A surface that mixes aliphatic side chains with charged ones sets a binder two tasks at once: it has to cover the nonpolar atoms closely while leaving each charge either paired or exposed to water. That is the problem at this site on a Crp/Fnr family transcriptional regulator from Streptococcus dysgalactiae. The binder is a nanobody, numbered sequentially along its chain rather than by an antibody scheme. All structures and binding outcomes here are computational predictions, plausible estimates rather than measured results.

Target sequence: MTESIYSLVSKEVIVKSRVQIFQHNTAIIKANQTLTHLYYILDGRAKIYHSTEHGKDIFIHFLSANDWIGELTFLGIEEETKQVISIGETCVLAIPKHLVENHLFSDKQFLIELNRFIEKKIIG

Starting nanobody: QVQLVESGGGSVQAGGSLRLSCAASGSDFRILFMGWYRQAPGKQRELVAAIINDGRTAYADFVKGRFTISRDNAKNTVYLQMNSLKPEDTAVYYCKAIILRLGEYGYIEAYWGQGTQVTVSS

This is the structural model for those sequences.
Amino acid sequence: MTESIYSLVSKEVIVKSRVQIFQHNTAIIKANQTLTHLYYILDGRAKIYHSTEHGKDIFIHFLSANDWIGELTFLGIEEETKQVISIGETCVLAIPKHLVENHLFSDKQFLIELNRFIEKKIIG
Amino acid sequence: QVQLVESGGGSVQAGGSLRLSCAASGSDFRILFMGWYRQAPGKQRELVAAIINDGRTAYADFVKGRFTISRDNAKNTVYLQMNSLKPEDTAVYYCKAIILRLGEYGYIEAYWGQGTQVTVSS
Repeated sequence: MTESIYSLVSKEVIVKSRVQIFQHNTAIIKANQTLTHLYYILDGRAKIYHSTEHGKDIFIHFLSANDWIGELTFLGIEEETKQVISIGETCVLAIPKHLVENHLFSDKQFLIELNRFIEKKIIG
Repeated sequence: QVQLVESGGGSVQAGGSLRLSCAASGSDFRILFMGWYRQAPGKQRELVAAIINDGRTAYADFVKGRFTISRDNAKNTVYLQMNSLKPEDTAVYYCKAIILRLGEYGYIEAYWGQGTQVTVSS
């Protein structure tokens, strides 16, 4: 049985990006971190936390394969990163910031897909 | 199209060993990730071990050093060496590959094999 996950990103960007794998319960993004990469989940799951003024973390959302991590910060929708922690072993494509800014944000098909992801996340 | 073919499953006594193989065939792709999952009756499918394109690996906690994932890049094949097998390792084992489809645009696709049965008798 075949299940496919599709992401339309230019070949140049993919070949210049790194595949990374995280062990269970590992921070992919720390709260209030300056992002160096945009992440796309290839396999596995993650959870997002919001850090409060009082030092407590509030669970926000689960992420799974085919979800983006860090997109709201790169789009300027969120100024500060939220903490994202792997659930189980999580494999990602880590796209360097300069490729995001110089290539992906000029890529019409990528922007359409990213907008659909954000819409699904807000509405769903 | 990419096809994944698992082999090497079978029946073995507790404490025994098995070596699973998964060969990816097809053209115009590059493998980003290959992994082994398992599903026992009445349970959800769970990751066992994975290897990514630069050779780094990850293992589920329950493996505890008993299994080793490796690959042969020339054959697009990954192996799972399973040692010190226990009855609770009884499951259908599935190979998963995540590939970059080569062409004018890059696509990332995931493929599953058909599964191979591993049965460990006490």

In the starting model, the binder's CDR1 and CDR2 lie on strands carrying the target's Val19 and Ile21. CDR3 covers the target's Leu42, helical Ile14 and N-terminal segment. The target's Asp43 takes a hydrogen bond from binder Tyr37 and forms a salt bridge with binder Lys96. Each variant is built on, and compared with, the incumbent, meaning the best design so far.

L100F+I108V ranks far lower than the starting design and has no reliable pose. Both positions are in CDR3: Leu100 rests on the target's Ile14, and Ile108 on Ile14 and Leu42. Adding a ring at one and removing a carbon at the other may spoil the fit to this aliphatic patch, though the two effects cannot be separated.

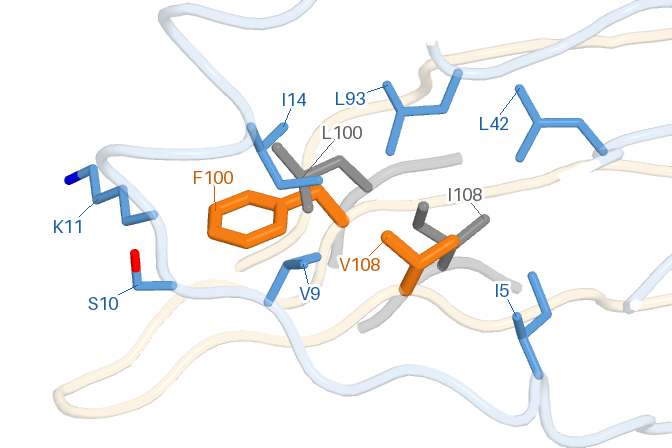
L100F+I108V near the target's Ile14 and Leu42, with old side chains in gray, new ones in orange and target residues in blue. In every panel, a dashed line is a polar contact in that particular model; a bond that most other predictions lack is treated as absent in the text.

F33W is predicted to be strongly deleterious. In CDR1, Phe33 sits against the target's Ile21, Asp43 and Cys91, and with the larger indole the model finds no convincing placement for the nanobody. The old contacts do not reveal why, so the result speaks only for tryptophan in this particular sequence.

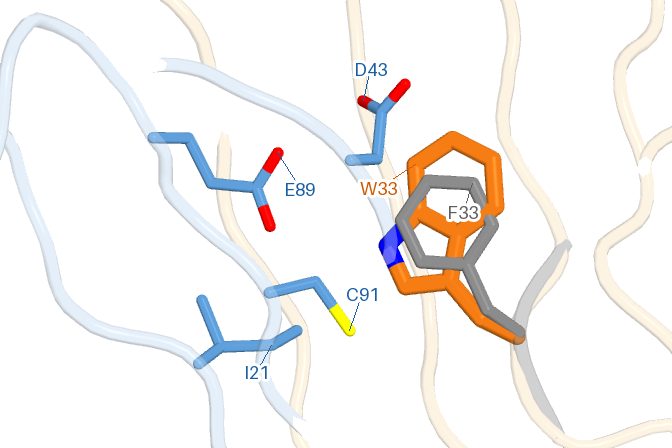
F33W beside the target's Ile21, Asp43, Glu89 and Cys91.

With G106D+A110F, predicted affinity decreases sharply. In CDR3, Gly106 only grazes the target's Ser7, Val9, Lys11 and Ile14, while Ala110 lies on Ile5. The variant cannot be placed with confidence. A carboxylate near nonpolar groups could be costly, as could a phenyl ring in the space of a methyl.

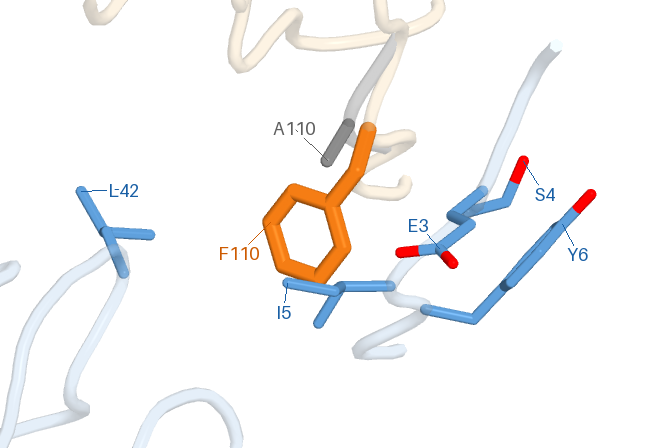
A110F near the target's Ser4, Ile5 and Tyr6, with the variant laid onto the earlier design's pose.

I108N comes out far behind in the prediction, without a dependable binding mode. This lone edit puts an amide where isoleucine covers the target's Ile14 and Leu42. Such neighbors offer no side-chain hydrogen bonds to replace those with water, which suggests that position 108 needs a hydrophobic residue.

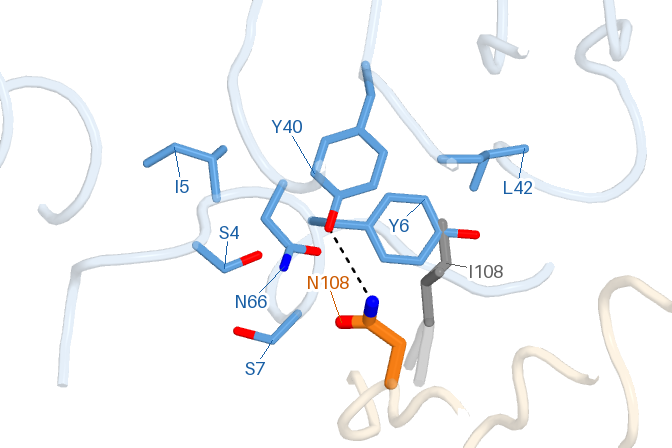
I108N among the target's Tyr6, Ser7, Tyr40 and Leu42.

F33V+I98F is predicted to diminish binding greatly, and its pose is uncertain. Valine takes away the ring that meets the target's Ile21, Asp43 and Cys91, while phenylalanine enlarges the CDR3 residue resting on Leu42. A gap, crowding or both may be responsible.

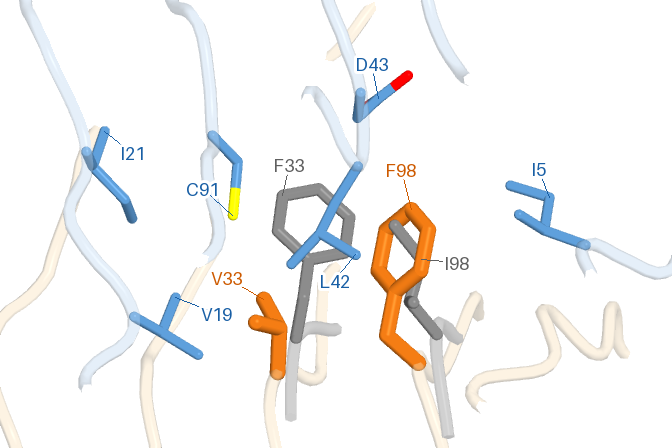
F33V+I98F near the target's Ile21, Leu42, Asp43 and Cys91.

Y111L ranks much lower. Tyr111, at the end of CDR3, leans on the target's Thr2, and the leucine variant yields no trustworthy complex. Leucine has neither a flat ring nor a hydroxyl, and one or both probably matter beside this polar stretch of the target.

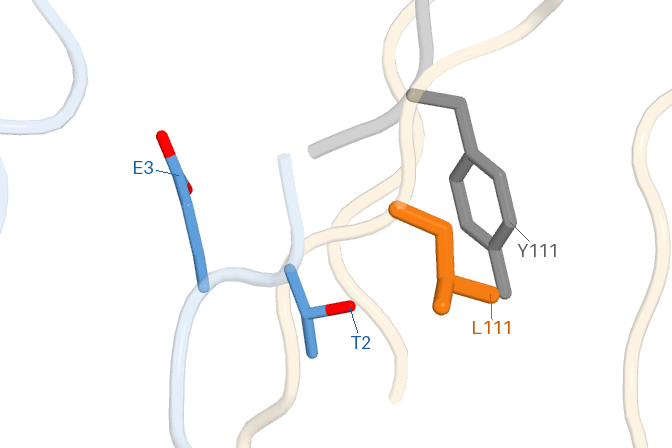
Y111L next to the target's Thr2 and Glu3.

For L32V+Y105G, the prediction is a large drop in affinity, with no settled pose. Leu32 in CDR1 touches the target's Val19, which a shorter valine may fail to reach. Tyr105 has no consistent target contact, but glycine there could make CDR3 floppier. The starting design remains the incumbent.

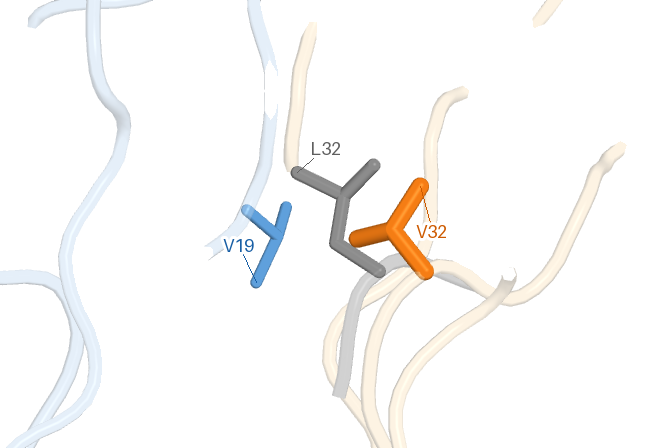
L32V beside the target's Val19.

R56Q+G106V is predicted to be beneficial and becomes the incumbent. Where Gly106 merely brushes the target, Val106 packs against Lys11 and Ile14. In CDR2, Arg56 has no lasting contact, and Gln56 just reaches the target's Arg18 and Ile21. Valine plausibly adds nonpolar burial and stiffens the loop, while glutamine removes a positive charge near Arg18; either could supply the gain.

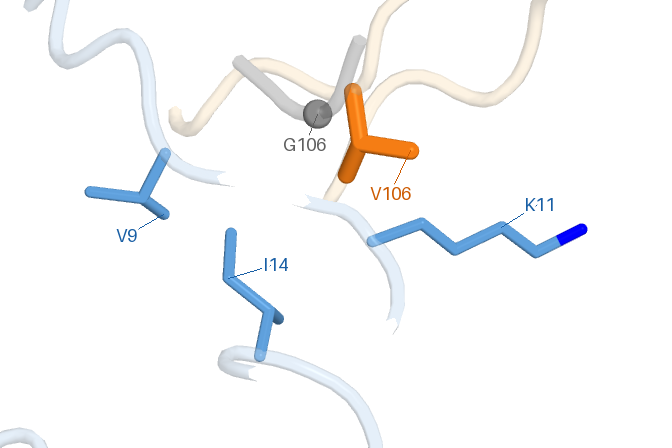
G106V with the target's Val9, Lys11 and Ile14.

F33W+L100A comes out ahead in the prediction, and both edits are kept. Trp33 meets the target's Asp43 and Cys91, as Phe33 does in the incumbent, and Ala100 still touches Ile14. The larger change is elsewhere: binder Ile108 gains a backbone-to-backbone hydrogen bond with Ser7, Tyr105 reaches Leu8, and Val106 reaches Ser10. Binder Leu47 and Ile52 lose their contacts with Glu89 and Gln20, respectively.

The smaller residue at 100 may let CDR3 settle closer to the target's N-terminal segment. Since F33W alone fares badly in the starting design, its effect evidently depends on context, whether that is Ala100 or the previously adopted edits.

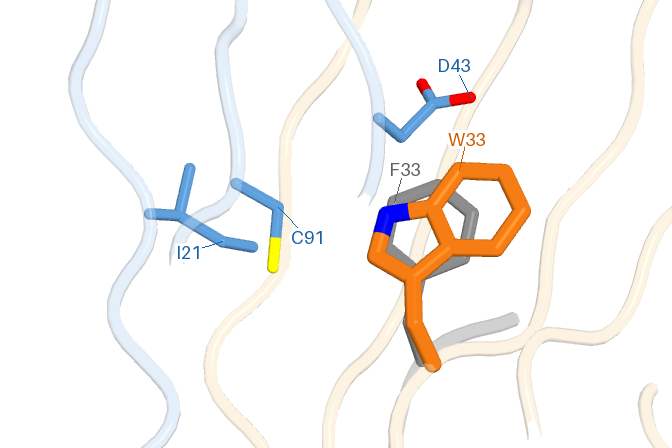
F33W with the target's Ile21, Asp43 and Cys91.

Y105R is predicted to boost binding and is carried forward. Arginine preserves the tyrosine's packing on the target's Leu8 and Gln109 and adds a salt bridge to Asp107, while binder Ile108 picks up Val9. A long aliphatic stem with a charged tip seems well suited to a spot where a leucine lies near an acid.

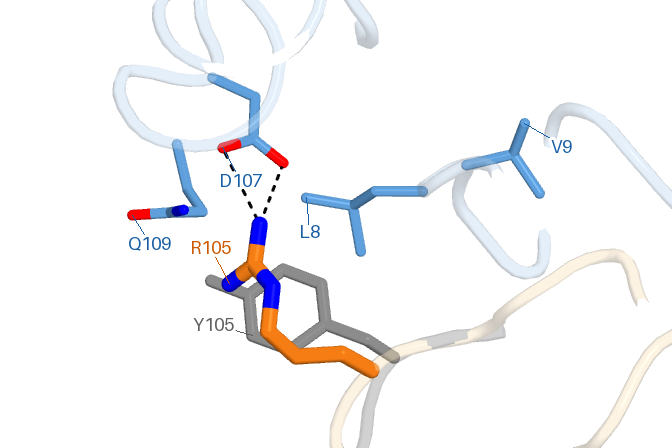
Y105R with the target's Leu8, Val9, Asp107 and Gln109.

W33H+Y107I ranks far below the incumbent, and no credible pose emerges. Histidine offers a smaller, more polar ring to the target's Asp43 and Cys91, and isoleucine replaces the CDR3 tyrosine lying on Leu8. Lost aromatic surface is a plausible cause at either position.

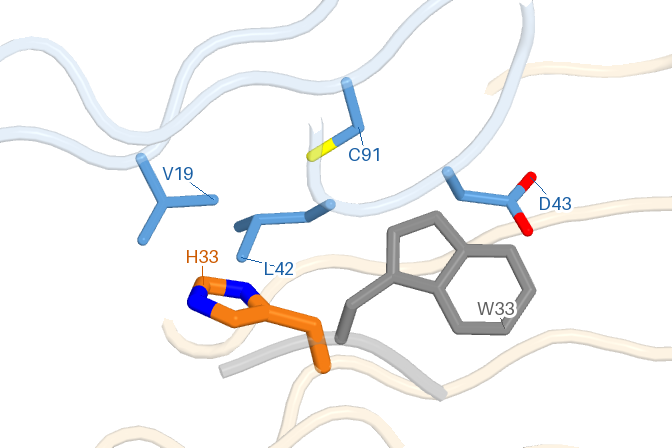
W33H near the target's Leu42, Asp43 and Cys91, with the variant laid onto the earlier design's pose.

R30D+Y59F is predicted to be neutral and is not adopted. Arg30 in CDR1 skims the target's Ile14 and Val15, whereas Asp30 makes no regular contact. Position 59 in CDR2 is only marginally near Glu89 with either ring. Binder Leu32 and Ala100 slip off Ile14, and Ile108 off Val9, at no clear cost. Both edited positions appear peripheral.

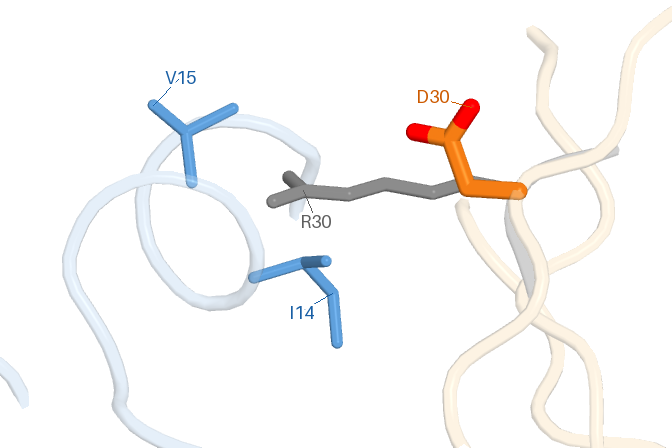
R30D near the target's Ile14 and Val15.

With N53L+E109L, predicted affinity is essentially unchanged, so the incumbent stays. Leu53 in CDR2 packs on the target's Val19 and Leu109 in CDR3 on Ile5, where the original polar residues hardly make contact. Binder Ile52 regains Gln20, and Arg105 and Tyr111 add hydrogen bonds to the target's Gln109 and Glu3. The contacts do not explain why this fuller interface brings no advantage.

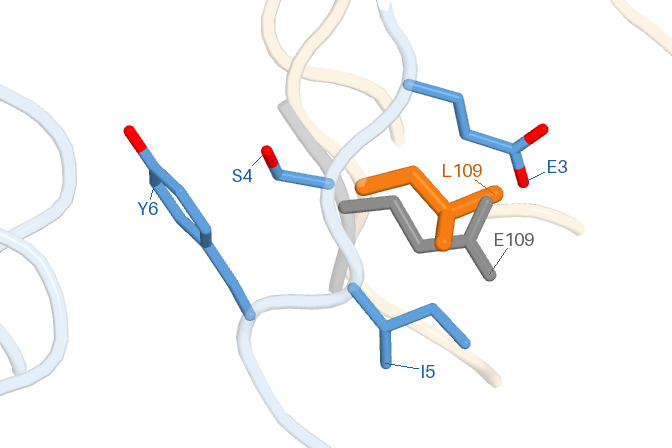
E109L beside the target's Glu3, Ser4, Ile5 and Tyr6.

G103M+Y107D is predicted to weaken binding severely. Gly103 in CDR3 now has no stable contact, and methionine only brushes the target's Lys11. Asp107 of the binder gives up the tyrosine's packing on Leu8 and scarcely reaches Ser7. Binder Leu32 and Ala100 leave Ile14 and Val106 leaves Val9, although Arg105 bonds to the Leu8 backbone and Trp112 finds Met1. Trading a ring for a charge beside leucine is a likely cost, but losing glycine may also strain the loop.

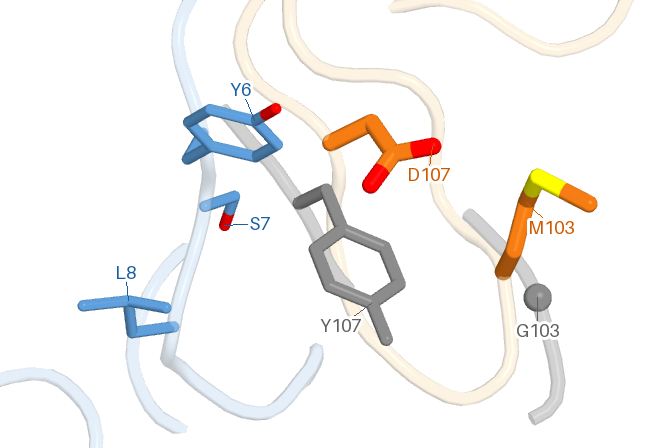
G103M+Y107D with the target's Tyr6, Ser7 and Leu8.

I99V+E109A increases predicted affinity and becomes the incumbent. Neither residue at CDR3 position 99 has a steady target contact. Ala109 packs on the target's Ile5, which Glu109 only grazes. Binder Arg101 gains a salt bridge to Glu3 and packing on Ile5, and Gln3 meets Met1, while Ile98 leaves Asp43 and Ile108 leaves Ile14.

Removing the glutamate may help Arg101 pair with the target's acid. Yet leucine also removes that charge, with no net gain alongside N53L, so alanine's small size or an indirect effect of Val99 may matter.

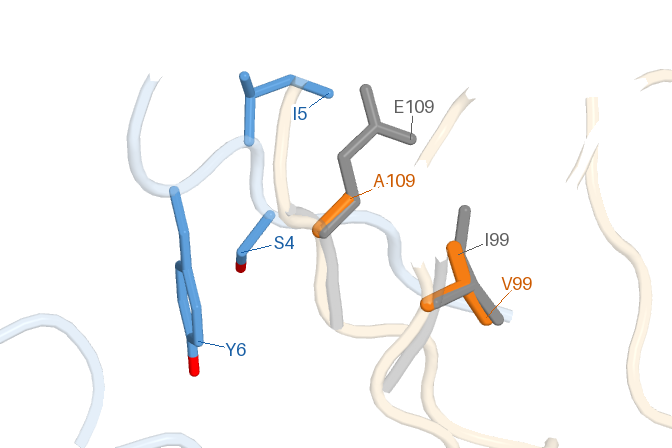
I99V+E109A with the target's Ser4, Ile5 and Tyr6.

Y107I+Y111F ranks lower and is set aside. Tyr107 by now spans the target's Ile5, Ser7 and Leu8 and hydrogen-bonds to Glu113; isoleucine keeps only Ile5. Tyr111 packs on and hydrogen-bonds to Glu3, whereas Phe111 is only loosely near Met1 and Thr2. The binder's contacts from Gln3 to Met1, Arg101 to Ile5 and Arg105 to Leu8 also go, and its Asp61 comes near the like-charged Glu89. New packing on the target's Asp43 and Gln109 apparently does not compensate. Each edit removes a hydroxyl from beside a glutamate, so both may contribute.

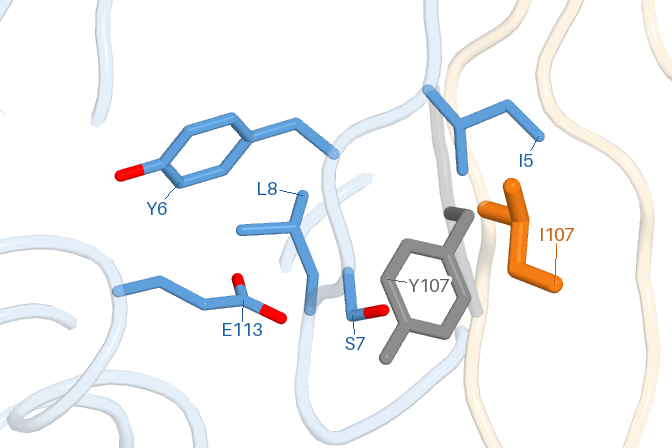
Y107I with the target's Ile5, Ser7, Leu8 and Glu113.

The best design overall carries F33W+R56Q+I99V+L100A+Y105R+G106V+E109A. It ranks far above the start, and its predicted interface is confident.

Final nanobody: QVQLVESGGGSVQAGGSLRLSCAASGSDFRILWMGWYRQAPGKQRELVAAIINDGQTAYADFVKGRFTISRDNAKNTVYLQMNSLKPEDTAVYYCKAIVARLGERVYIAAYWGQGTQVTVSS

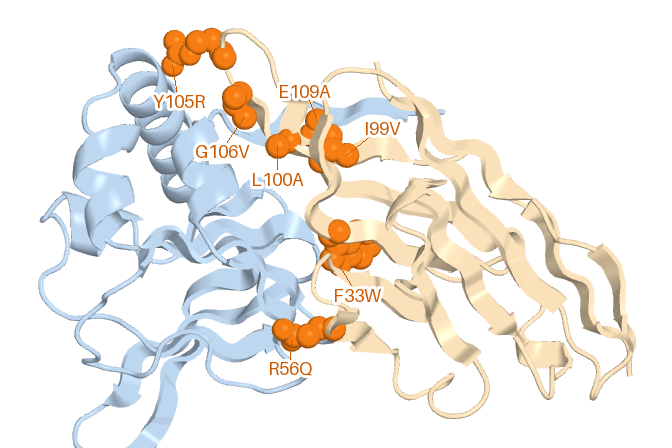
The whole final complex, with the target in pale blue, the binder in pale orange and side chains that differ from the start as orange spheres.

The predictions favor a CDR3 that runs along the target's N-terminal segment like an added strand. Binder Val106, Ile108, Ala110 and framework Trp112 make backbone hydrogen bonds along the stretch from Val9 to Thr2. Position 108 needs a hydrophobic side chain for the target's Tyr6, Val9, Tyr40 and Leu42. The favored combinations have valine at 106 and alanine at 100, 109 and 110. Binder Leu32, Ile52 and Ile98 cover the patch formed by Ile14, Val19, Ile21 and Leu42, and a large aromatic at 33 lies over Asp43 and Cys91.

The target's acids are best given partners: binder Tyr37 and Lys96 for Asp43, Arg105 for Asp107, Tyr107 for Glu113, and Arg101 and Tyr111 for Glu3. The clearest things to avoid are a polar residue at 108 and the loss of tyrosine at 111. Replacing Tyr107, shrinking position 33, or putting phenylalanine at 98, 100 or 110 also looks unfavorable, though that evidence comes only from paired edits.